An exposed strand edge poses a particular chemical problem: its backbone amides and carbonyls need hydrogen-bond partners, while the greasy and charged side chains around it need compatible neighbors. The site considered here, on an SDR family oxidoreductase from Vibrio, is such a strand, flanked by helices.

Target sequence: GDPSAPDVLVNNWISSPMPSLIGDQPVSGFINDLSSMATTLFAFGQISAERLREEDKEGVIVNVISHDDFHDVSGLESANSMITGFTHSWAKELTPFGIRVGGVVPAIHNSDGKLNRCHWAQLQDELTRTTEYIVSNDYFSGRVVAAEV

The starting design is a 92-residue minibinder: MTAEEQLEELERRFRRPIRLLLALQKLAPDKIIYFVVSSPDPGEYIIFRLDPDDGRLFFRVPDPDPDDPFPDDPDPDDYSGWIPIPLEDLEV

This is the structural model for those sequences.
Amino acid sequence: GDPSAPDVLVNNWISSPMPSLIGDQPVSGFINDLSSMATTLFAFGQISAERLREEDKEGVIVNVISHDDFHDVSGLESANSMITGFTHSWAKELTPFGIRVGGVVPAIHNSDGKLNRCHWAQLQDELTRTTEYIVSNDYFSGRVVAAEV
Amino acid sequence: MTAEEQLEELERRFRRPIRLLLALQKLAPDKIIYFVVSSPDPGEYIIFRLDPDDGRLFFRVPDPDPDDPFPDDPDPDDYSGWIPIPLEDLEV
Repeated sequence: GDPSAPDVLVNNWISSPMPSLIGDQPVSGFINDLSSMATTLFAFGQISAERLREEDKEGVIVNVISHDDFHDVSGLESANSMITGFTHSWAKELTPFGIRVGGVVPAIHNSDGKLNRCHWAQLQDELTRTTEYIVSNDYFSGRVVAAEV
Repeated sequence: MTAEEQLEELERRFRRPIRLLLALQKLAPDKIIYFVVSSPDPGEYIIFRLDPDDGRLFFRVPDPDPDDPFPDDPDPDDYSGWIPIPLEDLEV
């Protein structure tokens, strides 16, 4: 038979450095990056939620941001803010159906470029631990945790 | 690229997502888990799927020639495009 709706969806976006506000980079690059993020996360979230609702089944969606360039965190705070907004909004919509929505984003304190490979590895592990926490805790919804070291 | 080379590349690129997925299976062994990893490149995503009564991890990659900035097929239960990996073959 057909597969059942996913009980858990981890919706992981790998962010990349975004165009700087200061400079000559075309606005179309900035728009394409944001549009890709919004479209992709929404499509997978929508399909998961639709399947869960059709089966009258509880579930959880966890929106996660990871970043692939520890040397350049340009735009990461913007991506974190978008995920935060999506997570809050989707949680409100889906709570009546027993579907939880949580989020995990990397917190970058000392954004002056003090990150090193050790800090970056620790941050990635914290993103993992926080995702596990959200999935295993039925009371967690509508919140976004900033993973820190 | 051979299938073995593709698996090695998959494990190398997605070690952390695969480890998290396996950890989530231990926490929720009776649950169906989907893990989607996507990025700004249009059509660049991979979907991992784990069923509680199956000893295999399934994954799906996009068509290498996408012509749309939106993800191709967001339907993760289309088995025709899934590639199985026995859990015992993973080295993560």

All structures and binding effects described here are computed, and none has been measured. Each variant makes its mutations in the reference, the best binder so far, and is compared with it.

## Variant 1: Arg16His and Ser39Trp

What happens when Arg16His, in the binder's first helix, is combined with Ser39Trp in a loop?

Prediction: The variant ranks about the same. His16 rests against target Gln124 as arginine did, and Trp39, despite its bulk, only grazes target Trp13 and Ile14, like the serine before it. Binder Ser38 gains a contact with target Thr40, but the starting design remains the reference.

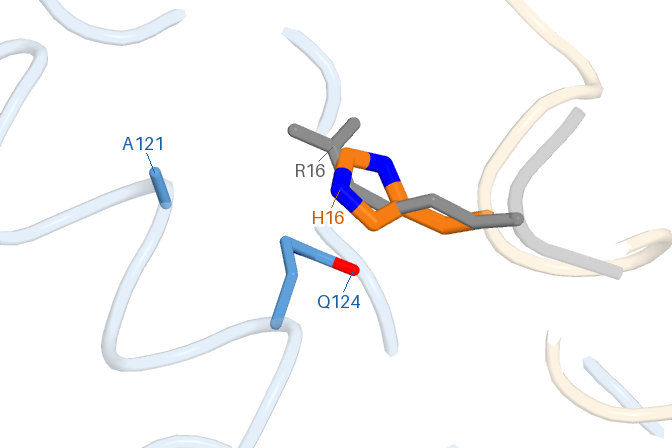
Arg16His is shown near target Ala121 and Gln124, with the old side chain gray, the new one orange and target residues blue. Each close-up shows one of several predicted models, with close polar atoms joined by dashes; the description keeps to bonds found in a majority of the models.

## Variant 2: Val37Ile

Does Val37Ile, which adds a methyl group in the binder's first strand, make a difference?

Prediction: Predicted affinity is essentially unchanged. Both branched, nonpolar side chains lie against target Ile14, and the extra carbon finds no new partner. Val37 stays.

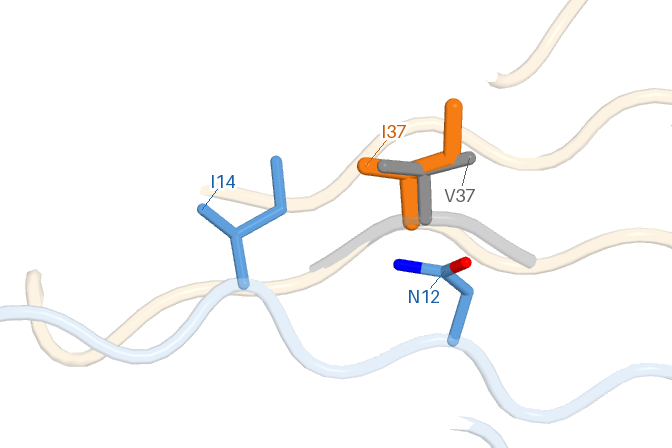
Val37Ile appears beside target Asn12 and Ile14.

## Variant 3: Lys31Tyr and Ser38Val

How does the binder fare with Lys31Tyr in a loop and Ser38Val in the first strand?

Prediction: Its rank holds level. Tyr31 keeps the lysine's contact with target Asp7 and adds target Val8. Val38 trades target Trp13 for Met37 and Thr40, while retaining the backbone hydrogen bonds to target Asn12 and Ile14. That preserved pairing may explain the tolerance. Neither mutation is kept.

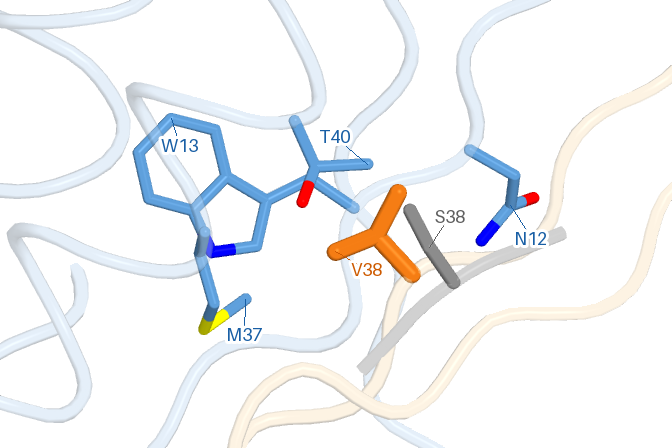
Ser38Val is drawn with target Asn12, Trp13, Met37 and Thr40.

## Variant 4: Arg49Ser

What follows when Arg49Ser removes a long, positive side chain from the second strand?

Prediction: The modelled interaction stays about as strong. Arg49 only brushes target Ser4, and serine makes no lasting contact, so there seems little to lose at the interface. The reference is unchanged.

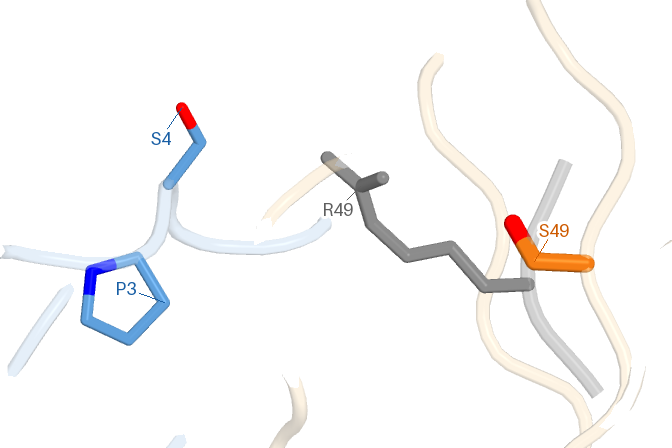
Arg49Ser is shown with target Pro3 and Ser4.

## Variant 5: Ile47Tyr

How does the second strand respond to an aromatic ring, introduced by Ile47Tyr?

Prediction: This variant ranks worse. Tyr47 still meets target Phe44, as isoleucine did, but the binder shifts. New contacts, including a salt bridge from binder Asp73 to target Arg51, do not compensate. The larger, hydroxyl-tipped ring may fit poorly beside that phenylalanine, and Ile47 is retained.

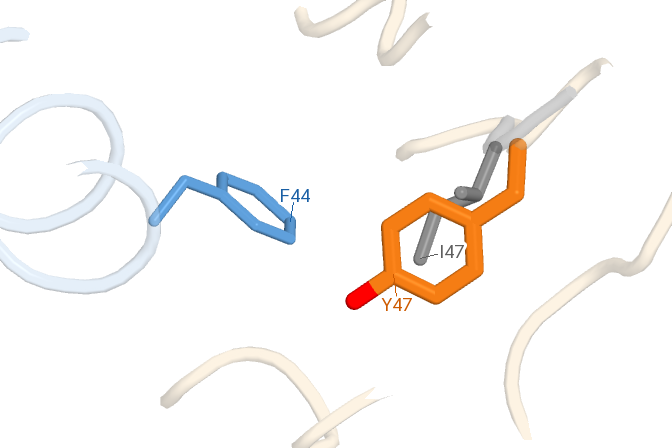
Ile47Tyr appears next to target Phe44.

## Variant 6: Asp78Ser

Does it matter if Asp78Ser takes a negative charge out of a binder loop?

Prediction: Predicted affinity is higher, and this variant becomes the reference. Neither aspartate nor serine touches the target consistently, so direct contacts do not explain the gain. One possibility is reduced charge repulsion in this very acidic stretch of the binder.

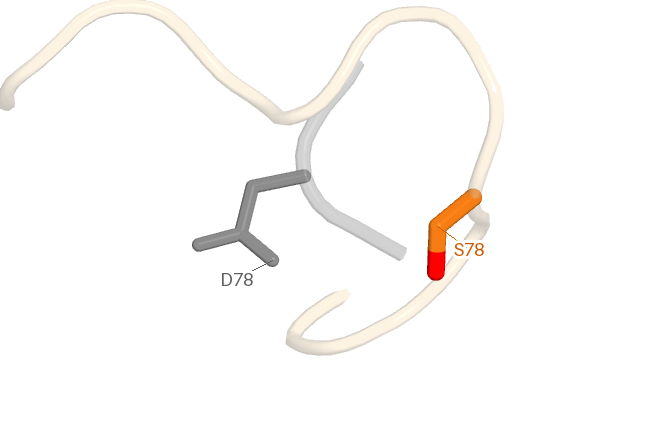
Asp78Ser is shown with the old binder overlaid on the new pose and no target residue near enough to draw.

## Variant 7: Asp30Met and Ile47Leu

What comes of pairing Asp30Met in a loop with Ile47Leu in the second strand?

Prediction: The modelled interaction gets far weaker, and both are discarded. Met30 loses the aspartate's faint contact with target Asp7, Leu47 no longer holds against target Phe44, and the binder moves, bringing its Pro69 to that ring. Leucine's different branching may spoil the fit, although the two mutations cannot be separated here.

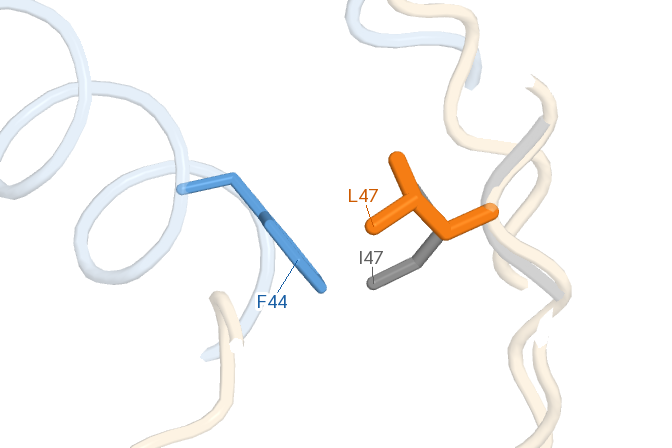
Ile47Leu is drawn with target Phe44.

## Variant 8: Leu24Glu

How does Leu24Glu, which puts a charge in the first helix, affect the design?

Prediction: It ranks lower, so Leu24 stays. Leucine touches target Glu132 and Val135, whereas glutamate keeps only Val135. The pose changes, and binder Leu27 loses target Glu132 and Ser136. A carboxylate is probably ill suited to a spot between a nonpolar side chain and another acid.

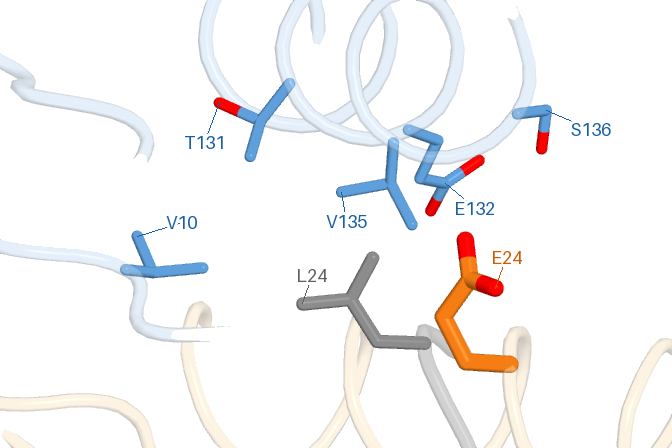
Leu24Glu is shown among target Val10, Thr131, Glu132, Val135 and Ser136.

## Variant 9: Arg16His

What does Arg16His do alone, now that the reference carries Ser78?

Prediction: Predicted affinity is lower. His16 keeps the helix in contact with target Gln124 and even adds a hydrogen bond to it, but the binder settles differently. The local contacts do not explain the loss. Since this mutation was tolerated alongside Ser39Trp in the starting design, its effect may depend on context. Arg16 remains.

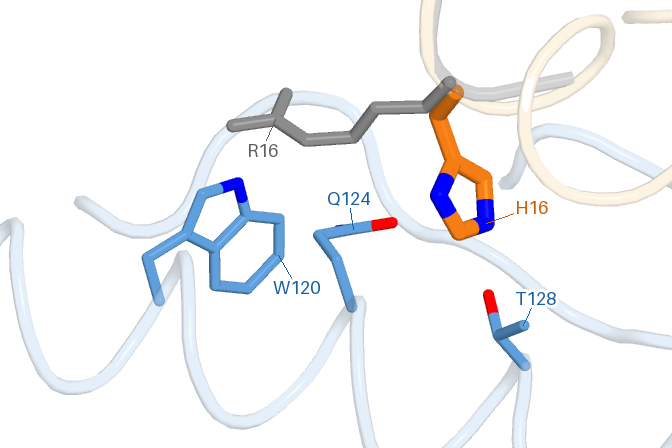
Arg16His appears with target Trp120, Gln124 and Thr128.

## Variant 10: Arg49Leu

What if Arg49Leu makes this second-strand position nonpolar?

Prediction: The design ranks worse and is set aside. Neither side chain has a persistent target partner here, and a new contact between binder Leu24 and target Thr131 offers no explanation. Serine was tolerated earlier, so the cost may lie in leucine's greasiness or shape more than in the lost charge.

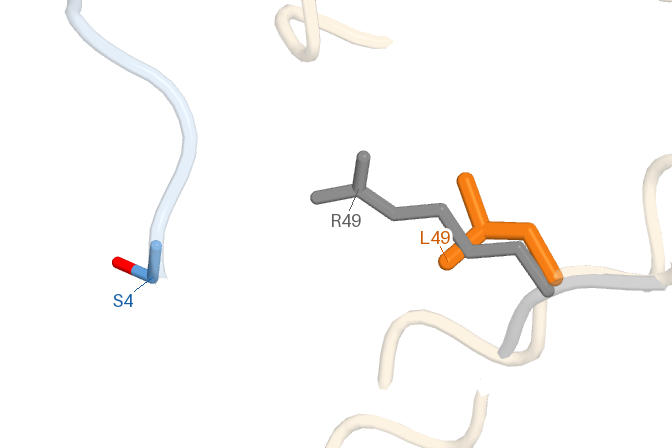
Arg49Leu is drawn near target Ser4.

## Variant 11: Ile33Met and Tyr45Met

How do flexible methionines behave in the first and second strands, through Ile33Met and Tyr45Met?

Prediction: The ranking hardly moves. Met33 takes over the contact with target Val8, and Met45 the one with target Phe44. Nonpolar surface appears to matter more than exact shape at these positions. Neither mutation is carried forward.

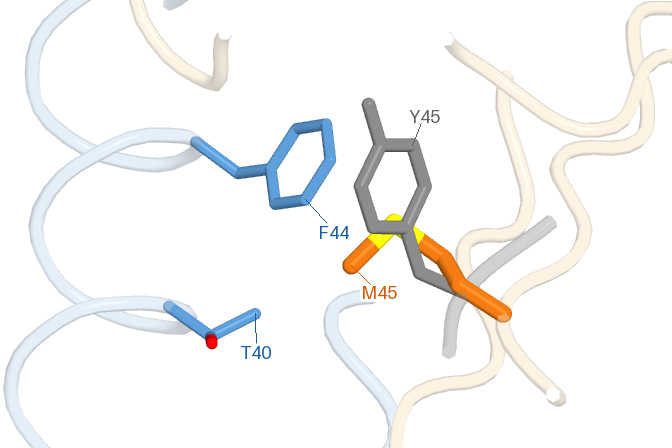
Tyr45Met is shown beside target Thr40 and Phe44.

## Variant 12: Leu20Asp

What is the effect of Leu20Asp, a short acid in the first helix?

Prediction: Predicted affinity is about the same, and Leu20 is kept. Leucine lies against target Thr128 and Thr131; aspartate loses Thr131 but still touches Thr128 and hydrogen-bonds to it. Binder Arg16 also gains hydrogen bonds to target Asn12, Ser66 and Gln124. These polar contacts may offset the lost packing.

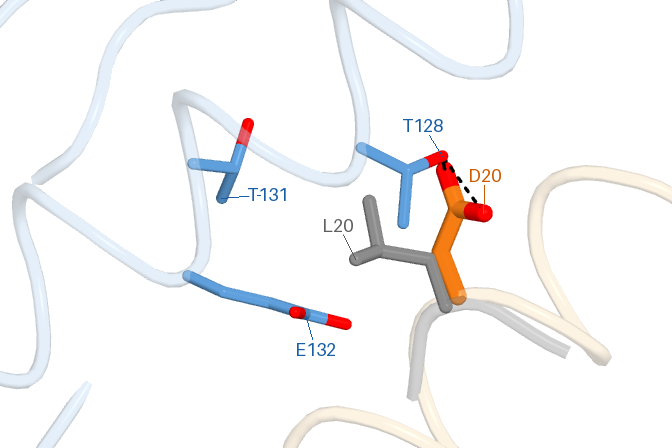
Leu20Asp appears with target Thr128, Thr131 and Glu132.

## Variant 13: Tyr34Gln

Does exchanging a ring for an amide in the first strand, with Tyr34Gln, change anything?

Prediction: The variant ranks level with the reference and is not adopted. Like tyrosine, Gln34 leans on target Pro6 and pairs with the backbone of target Val8 and Val10. Those hydrogen bonds need no ring, which probably explains the tolerance.

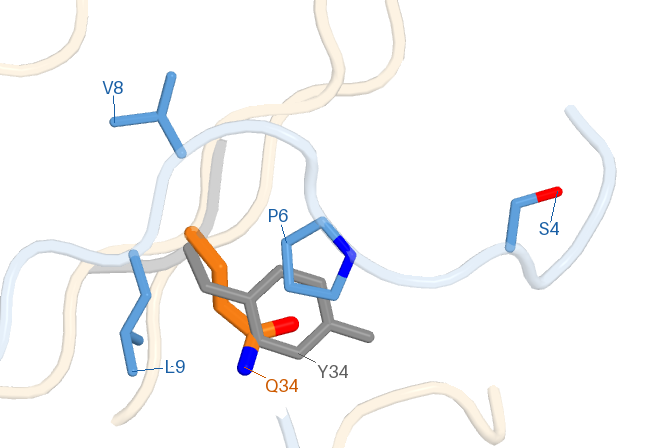
Tyr34Gln is drawn with target Ser4, Pro6, Val8 and Leu9.

## Variant 14: Val37Ile

How does the first-strand mutation Val37Ile fare in the presence of Ser78?

Prediction: This time the modelled interaction gets weaker. Either residue still touches target Ile14, so the contacts give no reason for the drop. Isoleucine has helped in neither background, and valine stays.

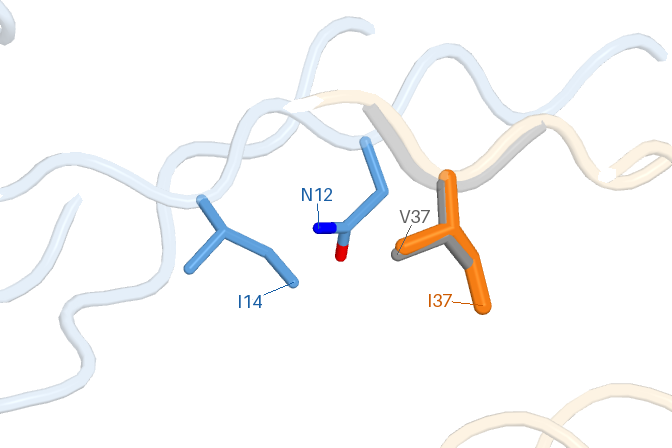
Val37Ile is shown next to target Asn12 and Ile14.

## Variant 15: Pro17Glu and Ile32Thr

What results from Pro17Glu in the first helix together with Ile32Thr in the loop before the first strand?

Prediction: The pair ranks higher, and both enter the reference. Position 17 has no stable target contact before or after. Thr32 gives up the isoleucine's packing against target Ser4 and Pro6 but keeps the backbone hydrogen bonds to target Asp7 and Val8. Removing proline may steady the helix, and threonine may suit a partly exposed spot, but neither can be credited alone.

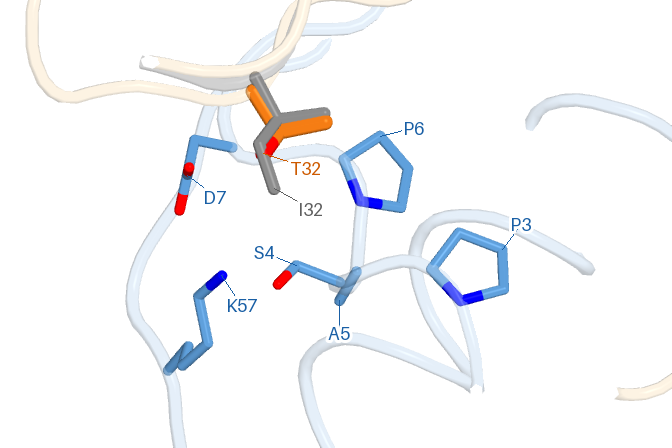
Ile32Thr appears with target Pro3, Ser4, Ala5, Pro6, Asp7 and Lys57.

## Variant 16: Ser39Asp and Tyr79Asp

What happens when Ser39Asp and Tyr79Asp add acids to the binder's loops?

Prediction: Predicted affinity is much lower, and both are dropped. Ser39 only skims target Trp13, Ile14 and Ser36, while Asp39 sits against Ile14. Position 79 has no regular target partner either way. A charge beside a nonpolar residue could be costly, as could more acid in an acidic loop, but their shares are unknown.

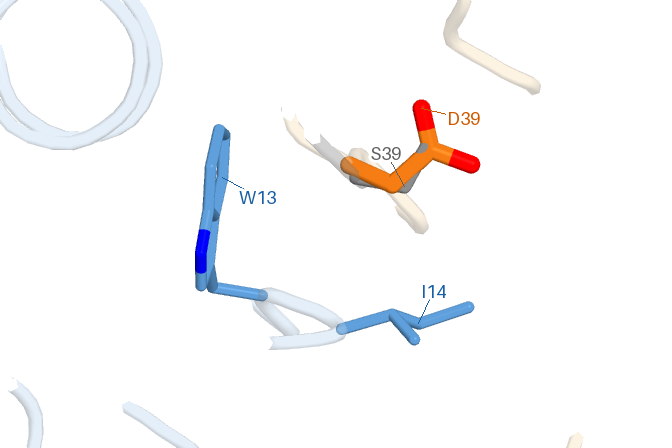
Ser39Asp is drawn beside target Trp13 and Ile14.

## Variant 17: Pro64Met

Does replacing a rigid loop residue, through Pro64Met, alter the picture?

Prediction: The modelled interaction is much the same. Neither residue engages the target steadily, which fits the lack of effect. The reference keeps Pro64.

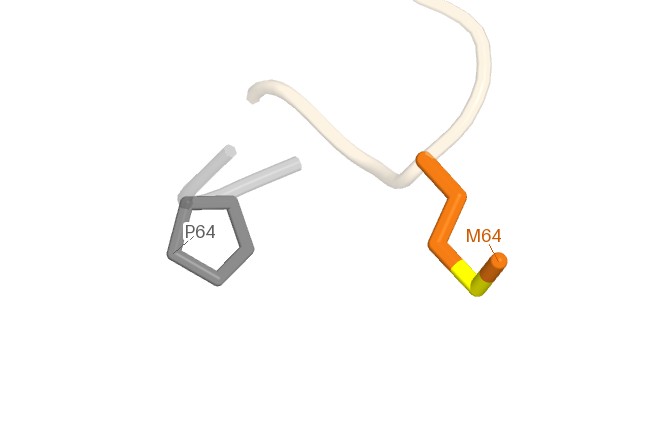
Pro64Met is shown with the old binder superimposed on the new pose and no target residue within drawing range.

## Variant 18: Asp30Asn and Phe70Met

How do the loop mutations Asp30Asn and Phe70Met perform together?

Prediction: They rank worse and are not kept. Asn30 loses a glancing contact with target Asp7, and neither Phe70 nor Met70 maintains a target contact. These small differences do not account for the result or show which mutation is responsible.

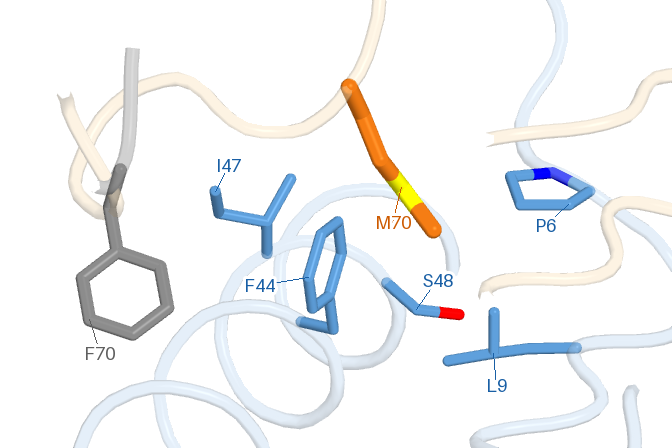
Phe70Met appears with target Pro6, Leu9, Phe44, Ile47 and Ser48, with the old binder overlaid on the new pose.

## What the predictions favor

The best design overall is variant 15, carrying Pro17Glu, Ile32Thr and Asp78Ser. It ranks better than the start, and its interface is predicted with confidence.

Final sequence: MTAEEQLEELERRFRREIRLLLALQKLAPDKTIYFVVSSPDPGEYIIFRLDPDDGRLFFRVPDPDPDDPFPDDPDPDSYSGWIPIPLEDLEV

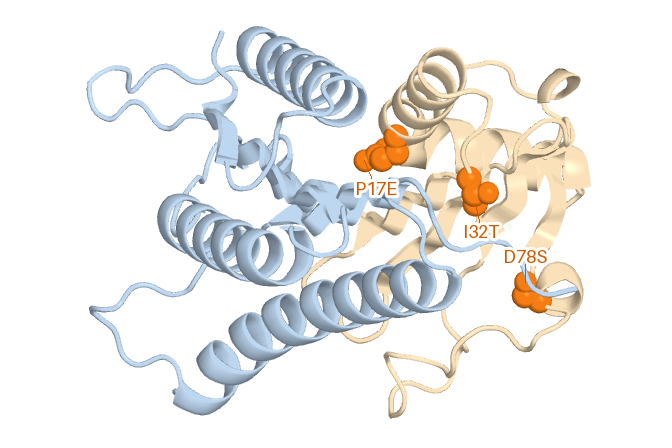
The whole final complex shows the target in pale blue, the binder in pale orange and the side chains that differ from the start as orange spheres.

The predictions favor a binder that pairs with the target's strand edge. Binder positions 32, 34, 36 and 38 supply backbone hydrogen bonds to target Asp7, Val8, Val10, Asn12 and Ile14, and the pairing survives the side-chain changes tried at 32, 34 and 38. Between them, nonpolar binder residues Ile33, Phe35 and Val37 cover target Val8, Val10 and Ile14, with valine the safer choice at 37.

Beside the strand, target Phe44 is met by binder Val36, Tyr45 and Ile47. Methionine is tolerated at 45, whereas both variants that replace Ile47 rank lower. Against the target helix running through Gln124 to Val135, the models favor the binder's long Arg16 and nonpolar Leu24, with Leu27 alongside; position 20 accepts leucine or a hydrogen-bonding aspartate.

The predictions argue against an acid at binder position 24, tyrosine at 47, leucine at 49 and the paired aspartates at 39 and 79. Both variants that replace binder Asp30 also rank lower, though neither isolates it. The favored changes, Ser78 and the combination of Glu17 with Thr32, make no new target contacts, which suggests that the binder's own charge and conformation deserve attention alongside its interface.